Student: What surface does this nanobody cover on its target, the stress-response A/B barrel domain-containing protein from Schumannella?

The target is: MLRHVLIFTLKSDDPTEKAHQVAEIRAKLVGLMDVIPEIKRMDVPADSTGIPRNGDFAIDSDFDDAAGLQAYIDHPAHVEVAKFIGTLVASRAAIDFTL

The starting binder is: QVQLQESGGGLVQAGGSLRLSCAASGGISNLAIIAWFRQAPGKAREFAAGIYIKGGITDYEDSVKGRFTISRDNAKNTMYLQMNSLKPEDTAVYYCAAGRYSREVFLGLEEDYDYWGKGTQVTVSS

Backbone model:
């Protein structure tokens, strides 16, 4: 099992706009499970604290192995969602690790 | 080691067209994304148009869709931005940018771009 975790900050400073954007991002990412069988788990939690140094949301996902993660990354449906996410975010960090 | 050189900027009247070029040299084999960003006076630099190199998939900022076309000539390692129906609000410094291979890259995320050109001025008069 390979866990793929990203943490993002959004460009927006408006909490209402941020909540809407995270909800839309979550819907698009979770929806990829319908067409990308390599995704074994997809969670998209929002930061609930408002602490200024925290990120705004995360991608917390599982794949069988690196080949499964690569298939997800390269999938055309994922690329379209990545384009959308890229319009909204200011930064990201990532970690991939085995369980 | 990747060097990016923009050209083709200038002054043009509203409704006109310009074609920008970005020539890439150096260690370009590991690039994953290439794009144009623009910075209007007094504003933050923003994504305008870009390409995922592997699949050739393109994206555009909403205000330029239908007017701008990004393309690439792989033999010349050159990216182009065809800008049609130019408006005064398109006035900006246009930067060519390229990002190295990473497991996952986001075309509109400025921090994913490791290499930047010096920029070329585009001025659209009313």
């Amino acid at each position: 099992m390979l866990r793929h975790v990203l943490i993002f900050t959004l460009k927006s400073d408006d909490p209402t706009e941020k909540a809407h954007q995270v909800a839309e991002i979550r819907a698009k990412l979770v929806g990829l499970m319908d067409v990308i069988p390599e995704i074994k788990r997809m969670d998209v939690p929002a930061d609930s604290t408002g602490i200024p140094r925290n990120g705004d949301f995360a991608i917390d996902s599982d794949f069988d192995d690196a080949a499964g993660l690569q298939a997800y990354i390269d999938h055309p449906a994922h690329v379209e969602v990545a384009k959308f996410i890229g319009t909204l975010v200011a930064s990201r960090a990532a970690i991939d690790f085995t369980l | 080691q990747v060097q990016l050189q923009e050209s083709g900027g200038g002054l043009v009247q509203a409704g006109g067209s310009l074609r920008l070029s970005c020539a890439a040299s150096g260690g370009i084999s590991n690039l994953a994304i290439i794009a144009w960003f623009r910075q209007a006076p007094g504003k933050a630099r923003e994504f305008a148009a870009g390409i995922y190199i592997k699949g050739g998939i393109t994206d555009y900022e909403d205000s330029v869709k239908g007017r701008f076309t990004i393309s690439r000539d792989n033999a010349k390692n050159t990216m182009y931005l065809q800008m049609n129906s130019l408006k005064p609000e398109d006035t900006a410094v246009y930067y060519c940018a390229a990002g190295r291979y990473s497991r996952e890259v986001f075309l509109g995320l400025e921090e994913d771009y490791d290499y930047w050109g010096k920029g070329t001025q585009v001025t659209v008069s009313s």

Tutor: It covers a helical stretch and the neighboring strands. Its CDR2 loop lies against the helical part, while CDR3 reaches hydrophobic side chains between helix and strands, along with the polar groups around them. Numbering is sequential along each chain, with no antibody scheme. Every structure and change in binding here is a prediction, not a measurement.

Student: Does the binder's double swap p.Tyr52Phe/p.Asp59Leu improve binding, or is it a liability?

Tutor: It's a predicted liability. In CDR2, Tyr52 touches target Val79 and Lys83, whereas Phe52 keeps only Val79. Leu59 still meets target Lys83 but lacks aspartate's complementary charge. Losing either the hydroxyl or the charge could matter. The starting sequence remains our working design, the one each new swap builds on.

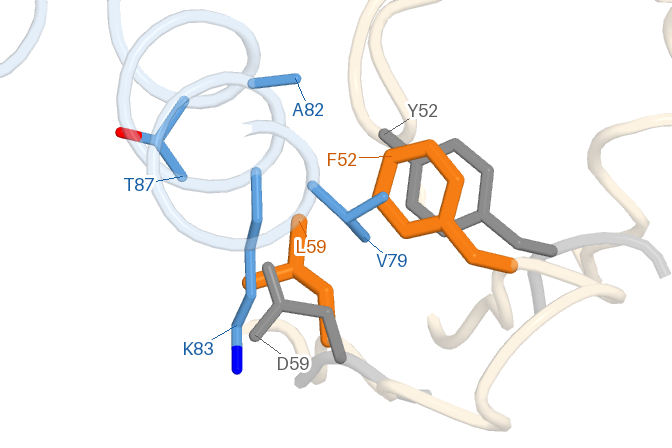
Binder p.Tyr52Phe/p.Asp59Leu near target Val79 and Lys83, with old side chains gray, new ones orange and target residues blue. Throughout, dashed lines are the polar contacts of just the one model drawn; some don't hold up in repeat predictions, and the text doesn't count them.

Student: How about p.Asp59Asn alone: better binder, worse binder, or equivalent?

Tutor: Equivalent, by prediction. Asparagine rests against target Lys83 as aspartate does, suggesting that a polar group of similar size can stand in for the charge. Small contact shifts elsewhere bring no net gain, so Asp59 stays.

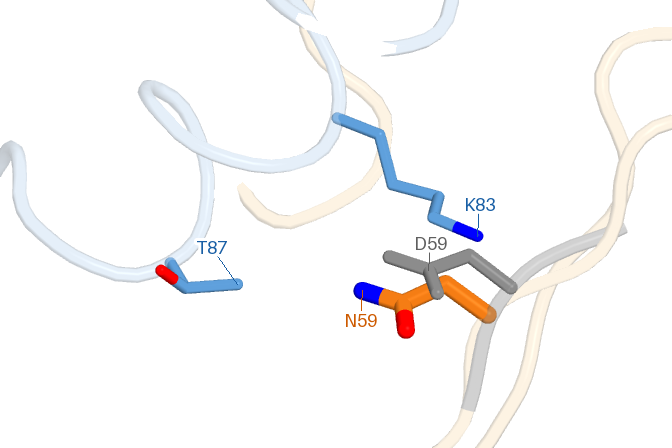
Binder p.Asp59Asn beside target Lys83 and Thr87.

Student: Is this binder improved by p.Gly108Gln?

Tutor: It appears so in the model. Gly108 in CDR3 only grazes target Lys11 and Gly86, while glutamine supplies a side chain that lies against target Thr87. That added contact plausibly helps, even though binder Leu109 loses touch with target Arg92. Gln108 joins the working design.

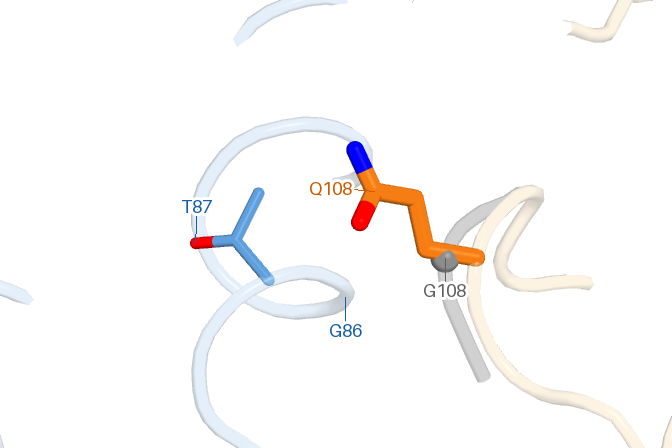
Binder p.Gly108Gln beside target Gly86 and Thr87.

Student: Does p.Gln108Val help binding, or is it a liability?

Tutor: It's a large predicted liability. Where glutamine meets target Thr87, the valine design has no reliable placement on the target, so there are no new contacts to interpret. Valine branches close to the backbone and may suit this loop poorly.

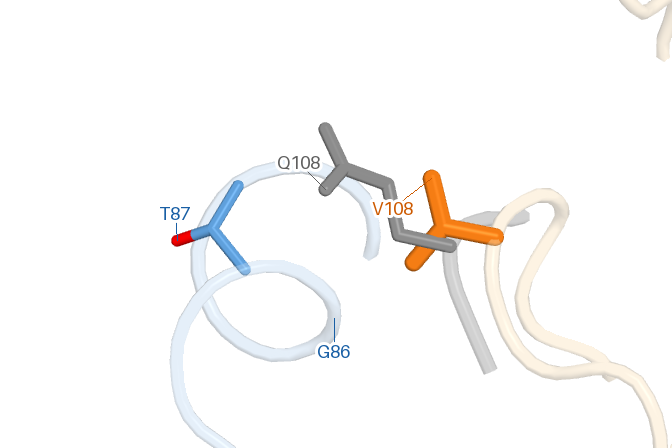
Binder p.Gln108Val with target Gly86 and Thr87.

Student: Evaluate p.Tyr101Leu/p.Phe106Leu: better, worse, or equivalent?

Tutor: A worse binder, as modelled. In CDR3, Tyr101 hydrogen-bonds to target Gln70, and Leu101 finds no lasting partner. Phe106 nestles among target Leu6, Phe8, Ala82 and Ile85, bridging strand and helix, but Leu106 reaches only the helical Ala82 and Gly86. Losing that bridge is a plausible cause, though the two swaps aren't separated.

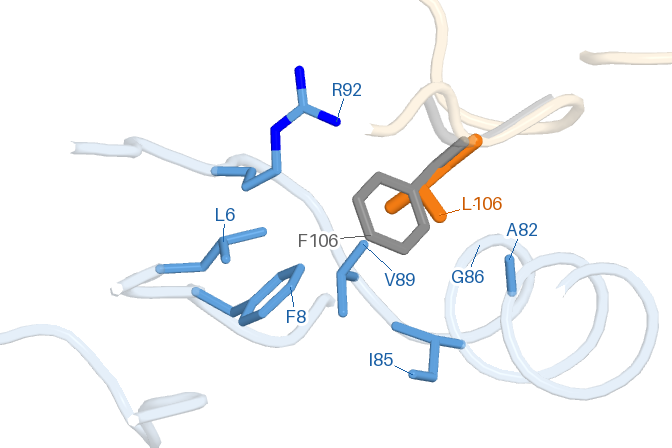
Binder p.Phe106Leu among target Leu6, Phe8, Ala82, Ile85 and Gly86.

Student: Is the binder improved by p.Arg103Val/p.Leu109Asp?

Tutor: It appears not; predicted binding worsens sharply. In the working design, Arg103 touches target Leu69 and forms a salt bridge with target Asp96, while Leu109 covers target Val89 and Ala90. With both CDR3 swaps, no dependable complex emerges. Putting a carboxylate against that nonpolar patch could be costly, but either swap may contribute.

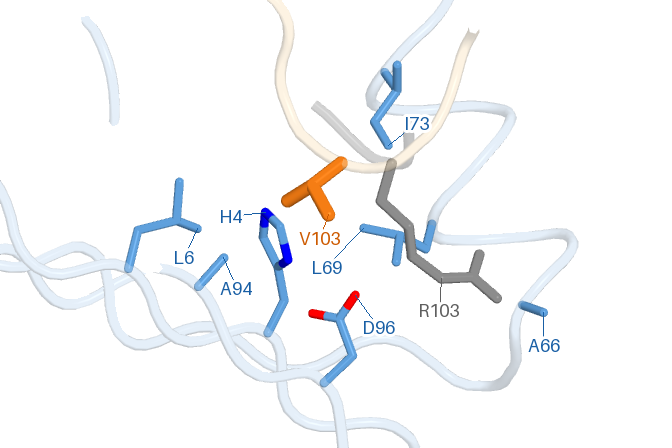
Binder p.Arg103Val near target Leu69, Ile73 and Asp96.

Student: Is p.Ile57Leu an improvement or a liability?

Tutor: A liability, the prediction says. Ile57 in CDR2 leans on target Val79; leucine keeps that contact and adds target Lys83. The contacts don't explain the decline, so a longer list of neighbors is no guarantee of a better fit.

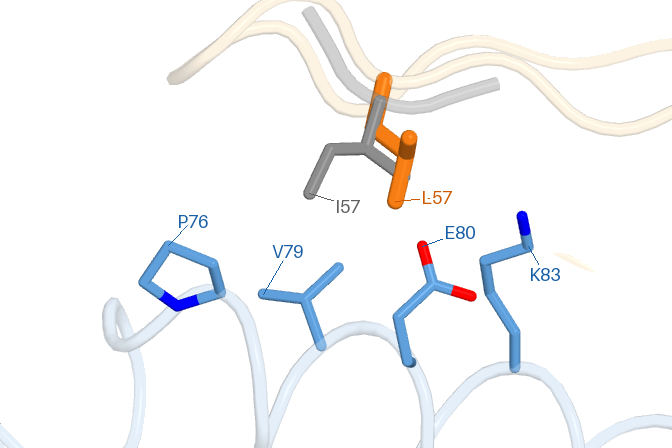
Binder p.Ile57Leu near target Pro76, Val79, Glu80 and Lys83.

Student: Does p.Leu109Phe make a better, worse, or equivalent binder?

Tutor: A worse one, as computed. Phenylalanine extends leucine's contact with target Val89 and Ala90 to Ser91 and Arg92, and binder Glu104 gains contacts too. However, binder Tyr101 loses its hydrogen bond to target Gln70, and binder Arg103 and Phe106 part from target Leu69 and Leu6, respectively. The larger ring may be accommodated at the expense of the rest of CDR3.

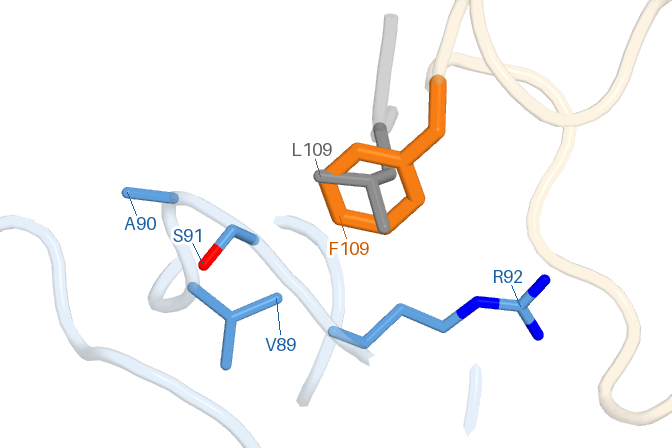
Binder p.Leu109Phe beside target Val89, Ala90, Ser91 and Arg92.

Student: Is the binder improved by p.Leu109Ile?

Tutor: It appears not; modelled binding weakens. Isoleucine holds on to target Val89 but gives up Ala90. It matches leucine in size and is similarly hydrophobic, so the position of the branch probably matters.

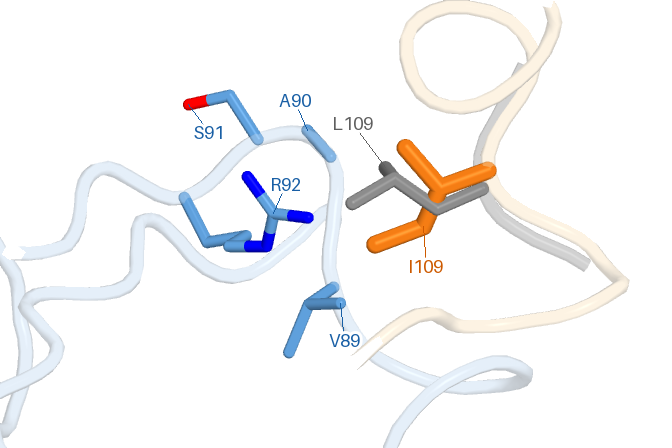
Binder p.Leu109Ile beside target Val89 and Ala90.

Student: Does p.Arg103Leu/p.Glu104Phe improve binding, or is it a liability?

Tutor: It's a severe liability in the prediction. Binder Glu104 normally hydrogen-bonds to target His4 and His78 and makes a backbone hydrogen bond with target Arg92. A phenyl ring cannot replace the side-chain bonds, nor can Leu103 form the salt bridge to target Asp96. Either loss could matter, but this design's placement is too uncertain to tell.

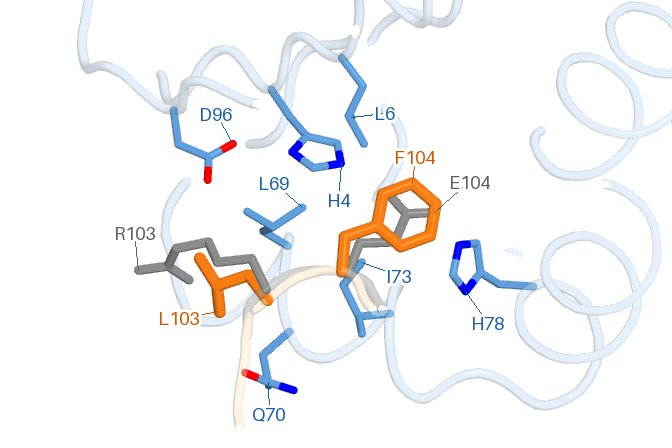
Binder p.Arg103Leu/p.Glu104Phe near target His4, Leu69, His78 and Asp96.

Student: Evaluate p.Leu109Gly: better, worse, or equivalent?

Tutor: A far worse binder, by prediction. Glycine removes the side chain that covers target Val89 and Ala90, and the model settles on no convincing arrangement. Lost hydrophobic contact and a floppier loop are both reasonable explanations.

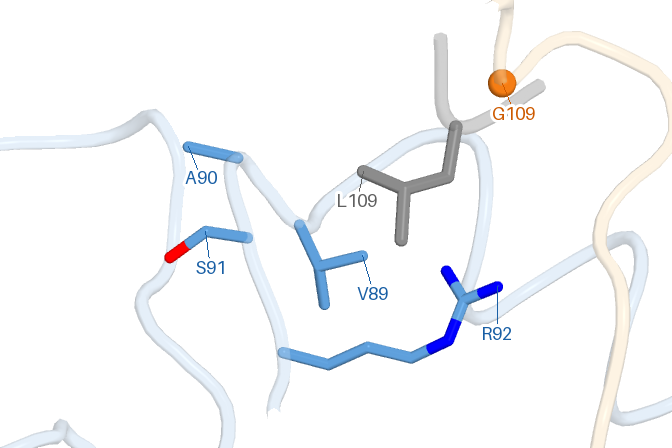
Binder p.Leu109Gly with target Val89 through Arg92.

Student: Is the binder improved by p.Leu109Asn?

Tutor: It appears not; expected binding falls steeply, and the bound geometry is unresolved. Asparagine roughly resembles leucine in shape, but its amide needs hydrogen-bond partners that the side chains of target Val89 and Ala90 cannot offer. Shape alone seems insufficient.

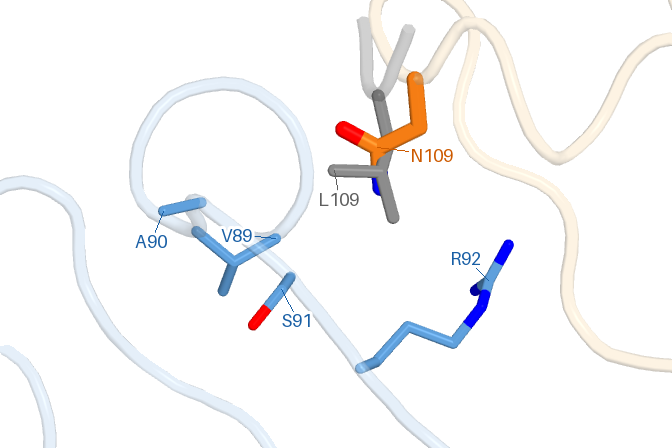
Binder p.Leu109Asn near target Val89 and Ala90.

Student: Does p.Arg103Lys/p.Phe106Trp help, or is it a liability?

Tutor: It's a major predicted liability, with no trustworthy complex to inspect. Lysine keeps the positive charge that pairs with target Asp96 but changes its reach. Tryptophan may be too bulky for phenylalanine's place among target Leu6, Phe8, Ala82 and Ile85. Neither swap can be blamed alone.

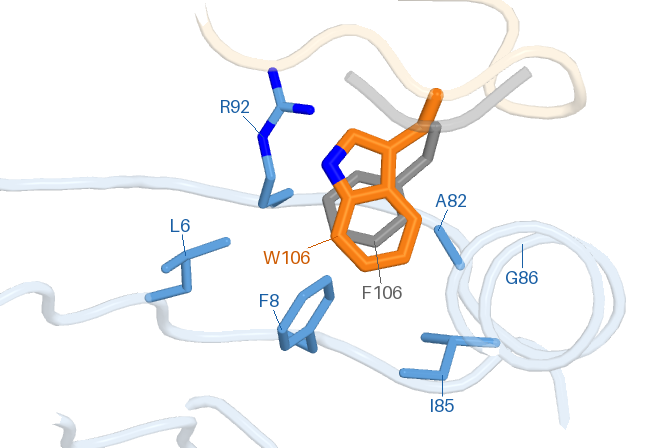
Binder p.Phe106Trp among target Leu6, Phe8, Ala82 and Ile85.

Student: And p.Leu109Thr: better, worse, or equivalent?

Tutor: Much worse, as modelled, and the binder cannot be positioned reliably. Threonine is shorter than leucine, branches earlier and carries a hydroxyl, so it probably covers target Val89 and Ala90 poorly. Together, the swaps here suggest a need for both leucine's shape and its nonpolar character.

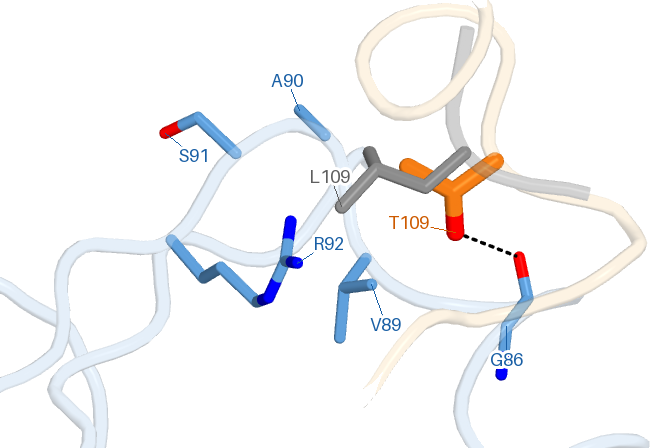
Binder p.Leu109Thr near target Gly86, Val89 and Ala90.

Student: Is the binder improved by p.Gln108Tyr?

Tutor: It appears not; computed binding worsens. Tyrosine keeps glutamine's contact with target Thr87 and spreads onto Lys83 and Gly86. Target Lys83 gains a salt bridge with binder Asp59 but loses its backbone hydrogen bond with binder Thr58. The ring may disturb how CDR2 holds that lysine.

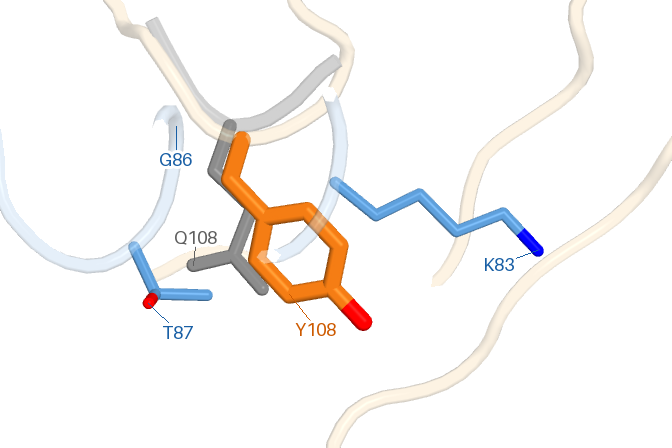
Binder p.Gln108Tyr beside target Lys83, Gly86 and Thr87.

Student: Does p.Gly55Ala/p.Tyr101Ala improve binding, or is it a liability?

Tutor: It improves predicted binding. Gly55 in CDR2 has no consistent partner, whereas alanine meets target Val79, and binder Ile57 picks up target Glu80. Ala101 gives up tyrosine's hydrogen bond and only brushes target Gln70. A snugger CDR2 may outweigh that loss, or removing the tyrosine may itself help. Both swaps enter the working design.

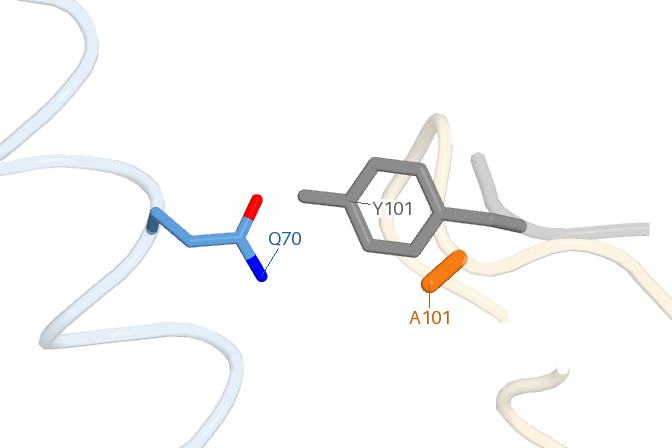
Binder p.Tyr101Ala beside target Gln70.

Student: Evaluate p.Arg103Gly: better, worse, or equivalent?

Tutor: A better binder, by prediction. Although Arg103 pairs with target Asp96 in the previous working design, in the current one it sits close to target Arg92, another positive charge. Glycine just skims target Ile73, so the benefit probably comes from relieving repulsion, perhaps with extra backbone freedom. Gly103 is carried forward.

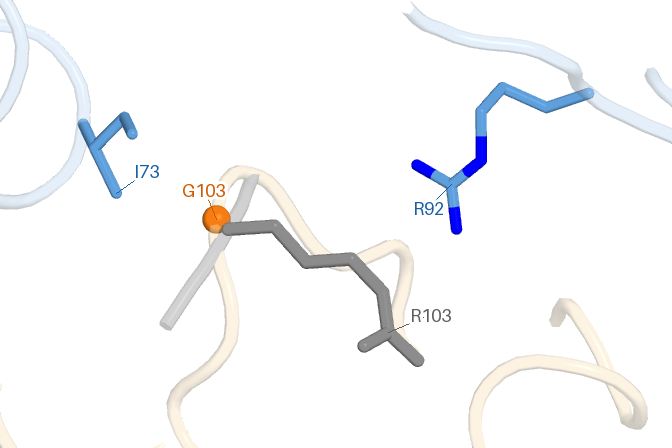
Binder p.Arg103Gly near target Ile73 and Arg92.

Student: Is the binder improved by p.Asp59Glu?

Tutor: It appears not; predicted binding declines. Both acids lie against target Lys83, so the contacts offer no explanation. Since asparagine is tolerated in an earlier design, length may matter more than charge here.

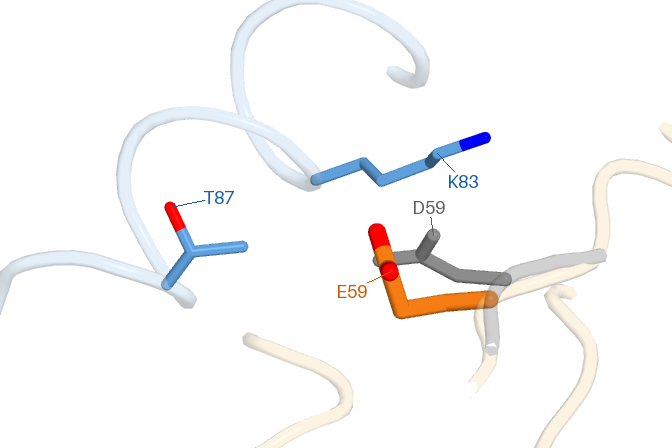
Binder p.Asp59Glu beside target Lys83 and Thr87.

Student: Which design comes out best overall?

Tutor: The one carrying p.Gly55Ala/p.Tyr101Ala/p.Arg103Gly/p.Gly108Gln. It is predicted to bind far better than the start, and its interface is modelled with confidence.

Its sequence is: QVQLQESGGGLVQAGGSLRLSCAASGGISNLAIIAWFRQAPGKAREFAAGIYIKAGITDYEDSVKGRFTISRDNAKNTMYLQMNSLKPEDTAVYYCAAGRASGEVFLQLEEDYDYWGKGTQVTVSS

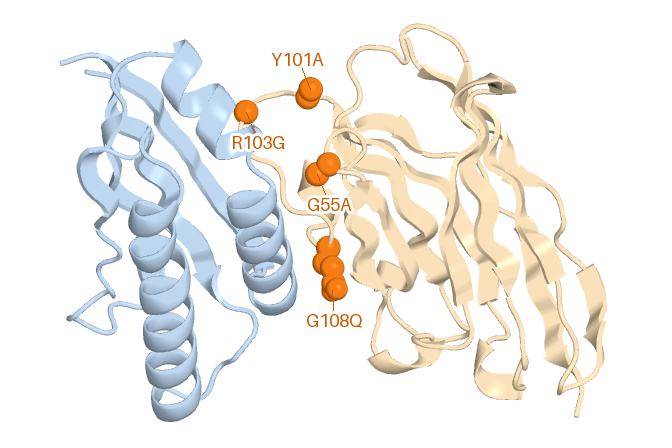
The whole final complex, with the target pale blue, the binder pale orange and side chains that differ from the start as orange spheres.

Student: So what does this target want from a binder?

Tutor: In CDR3, the predictions favor closely fitted hydrophobic side chains: Phe106 between the target's helix and strands, and Leu109 over target Val89 and Ala90. Polar contacts surround them. Binder Glu104 hydrogen-bonds to target His4 and His78, binder Gln108 meets target Thr87, and binder Glu111 and Asp112 engage the backbone and charge of target Arg92, respectively.

In CDR2, they favor Tyr52, a small Ala55 and Ile57 around target Val79. Binder Thr58 and a short polar residue at 59 attend to target Lys83, while binder Lys54 pairs with target Asp74. The case for Leu109 is the firmest. Binder positions 52, 55, 101, 104 and 106 change only in paired swaps, and the roles of 54, 58, 111 and 112 rest on modelled contacts alone.

The predictions argue against polar, tiny, bulky or differently branched replacements for binder Leu109, against valine or tyrosine at 108, and against leucine at 57 or glutamate at 59. They also favor keeping positive charge away from target Arg92, and avoiding larger side chains that gain contacts by displacing those of their neighbors.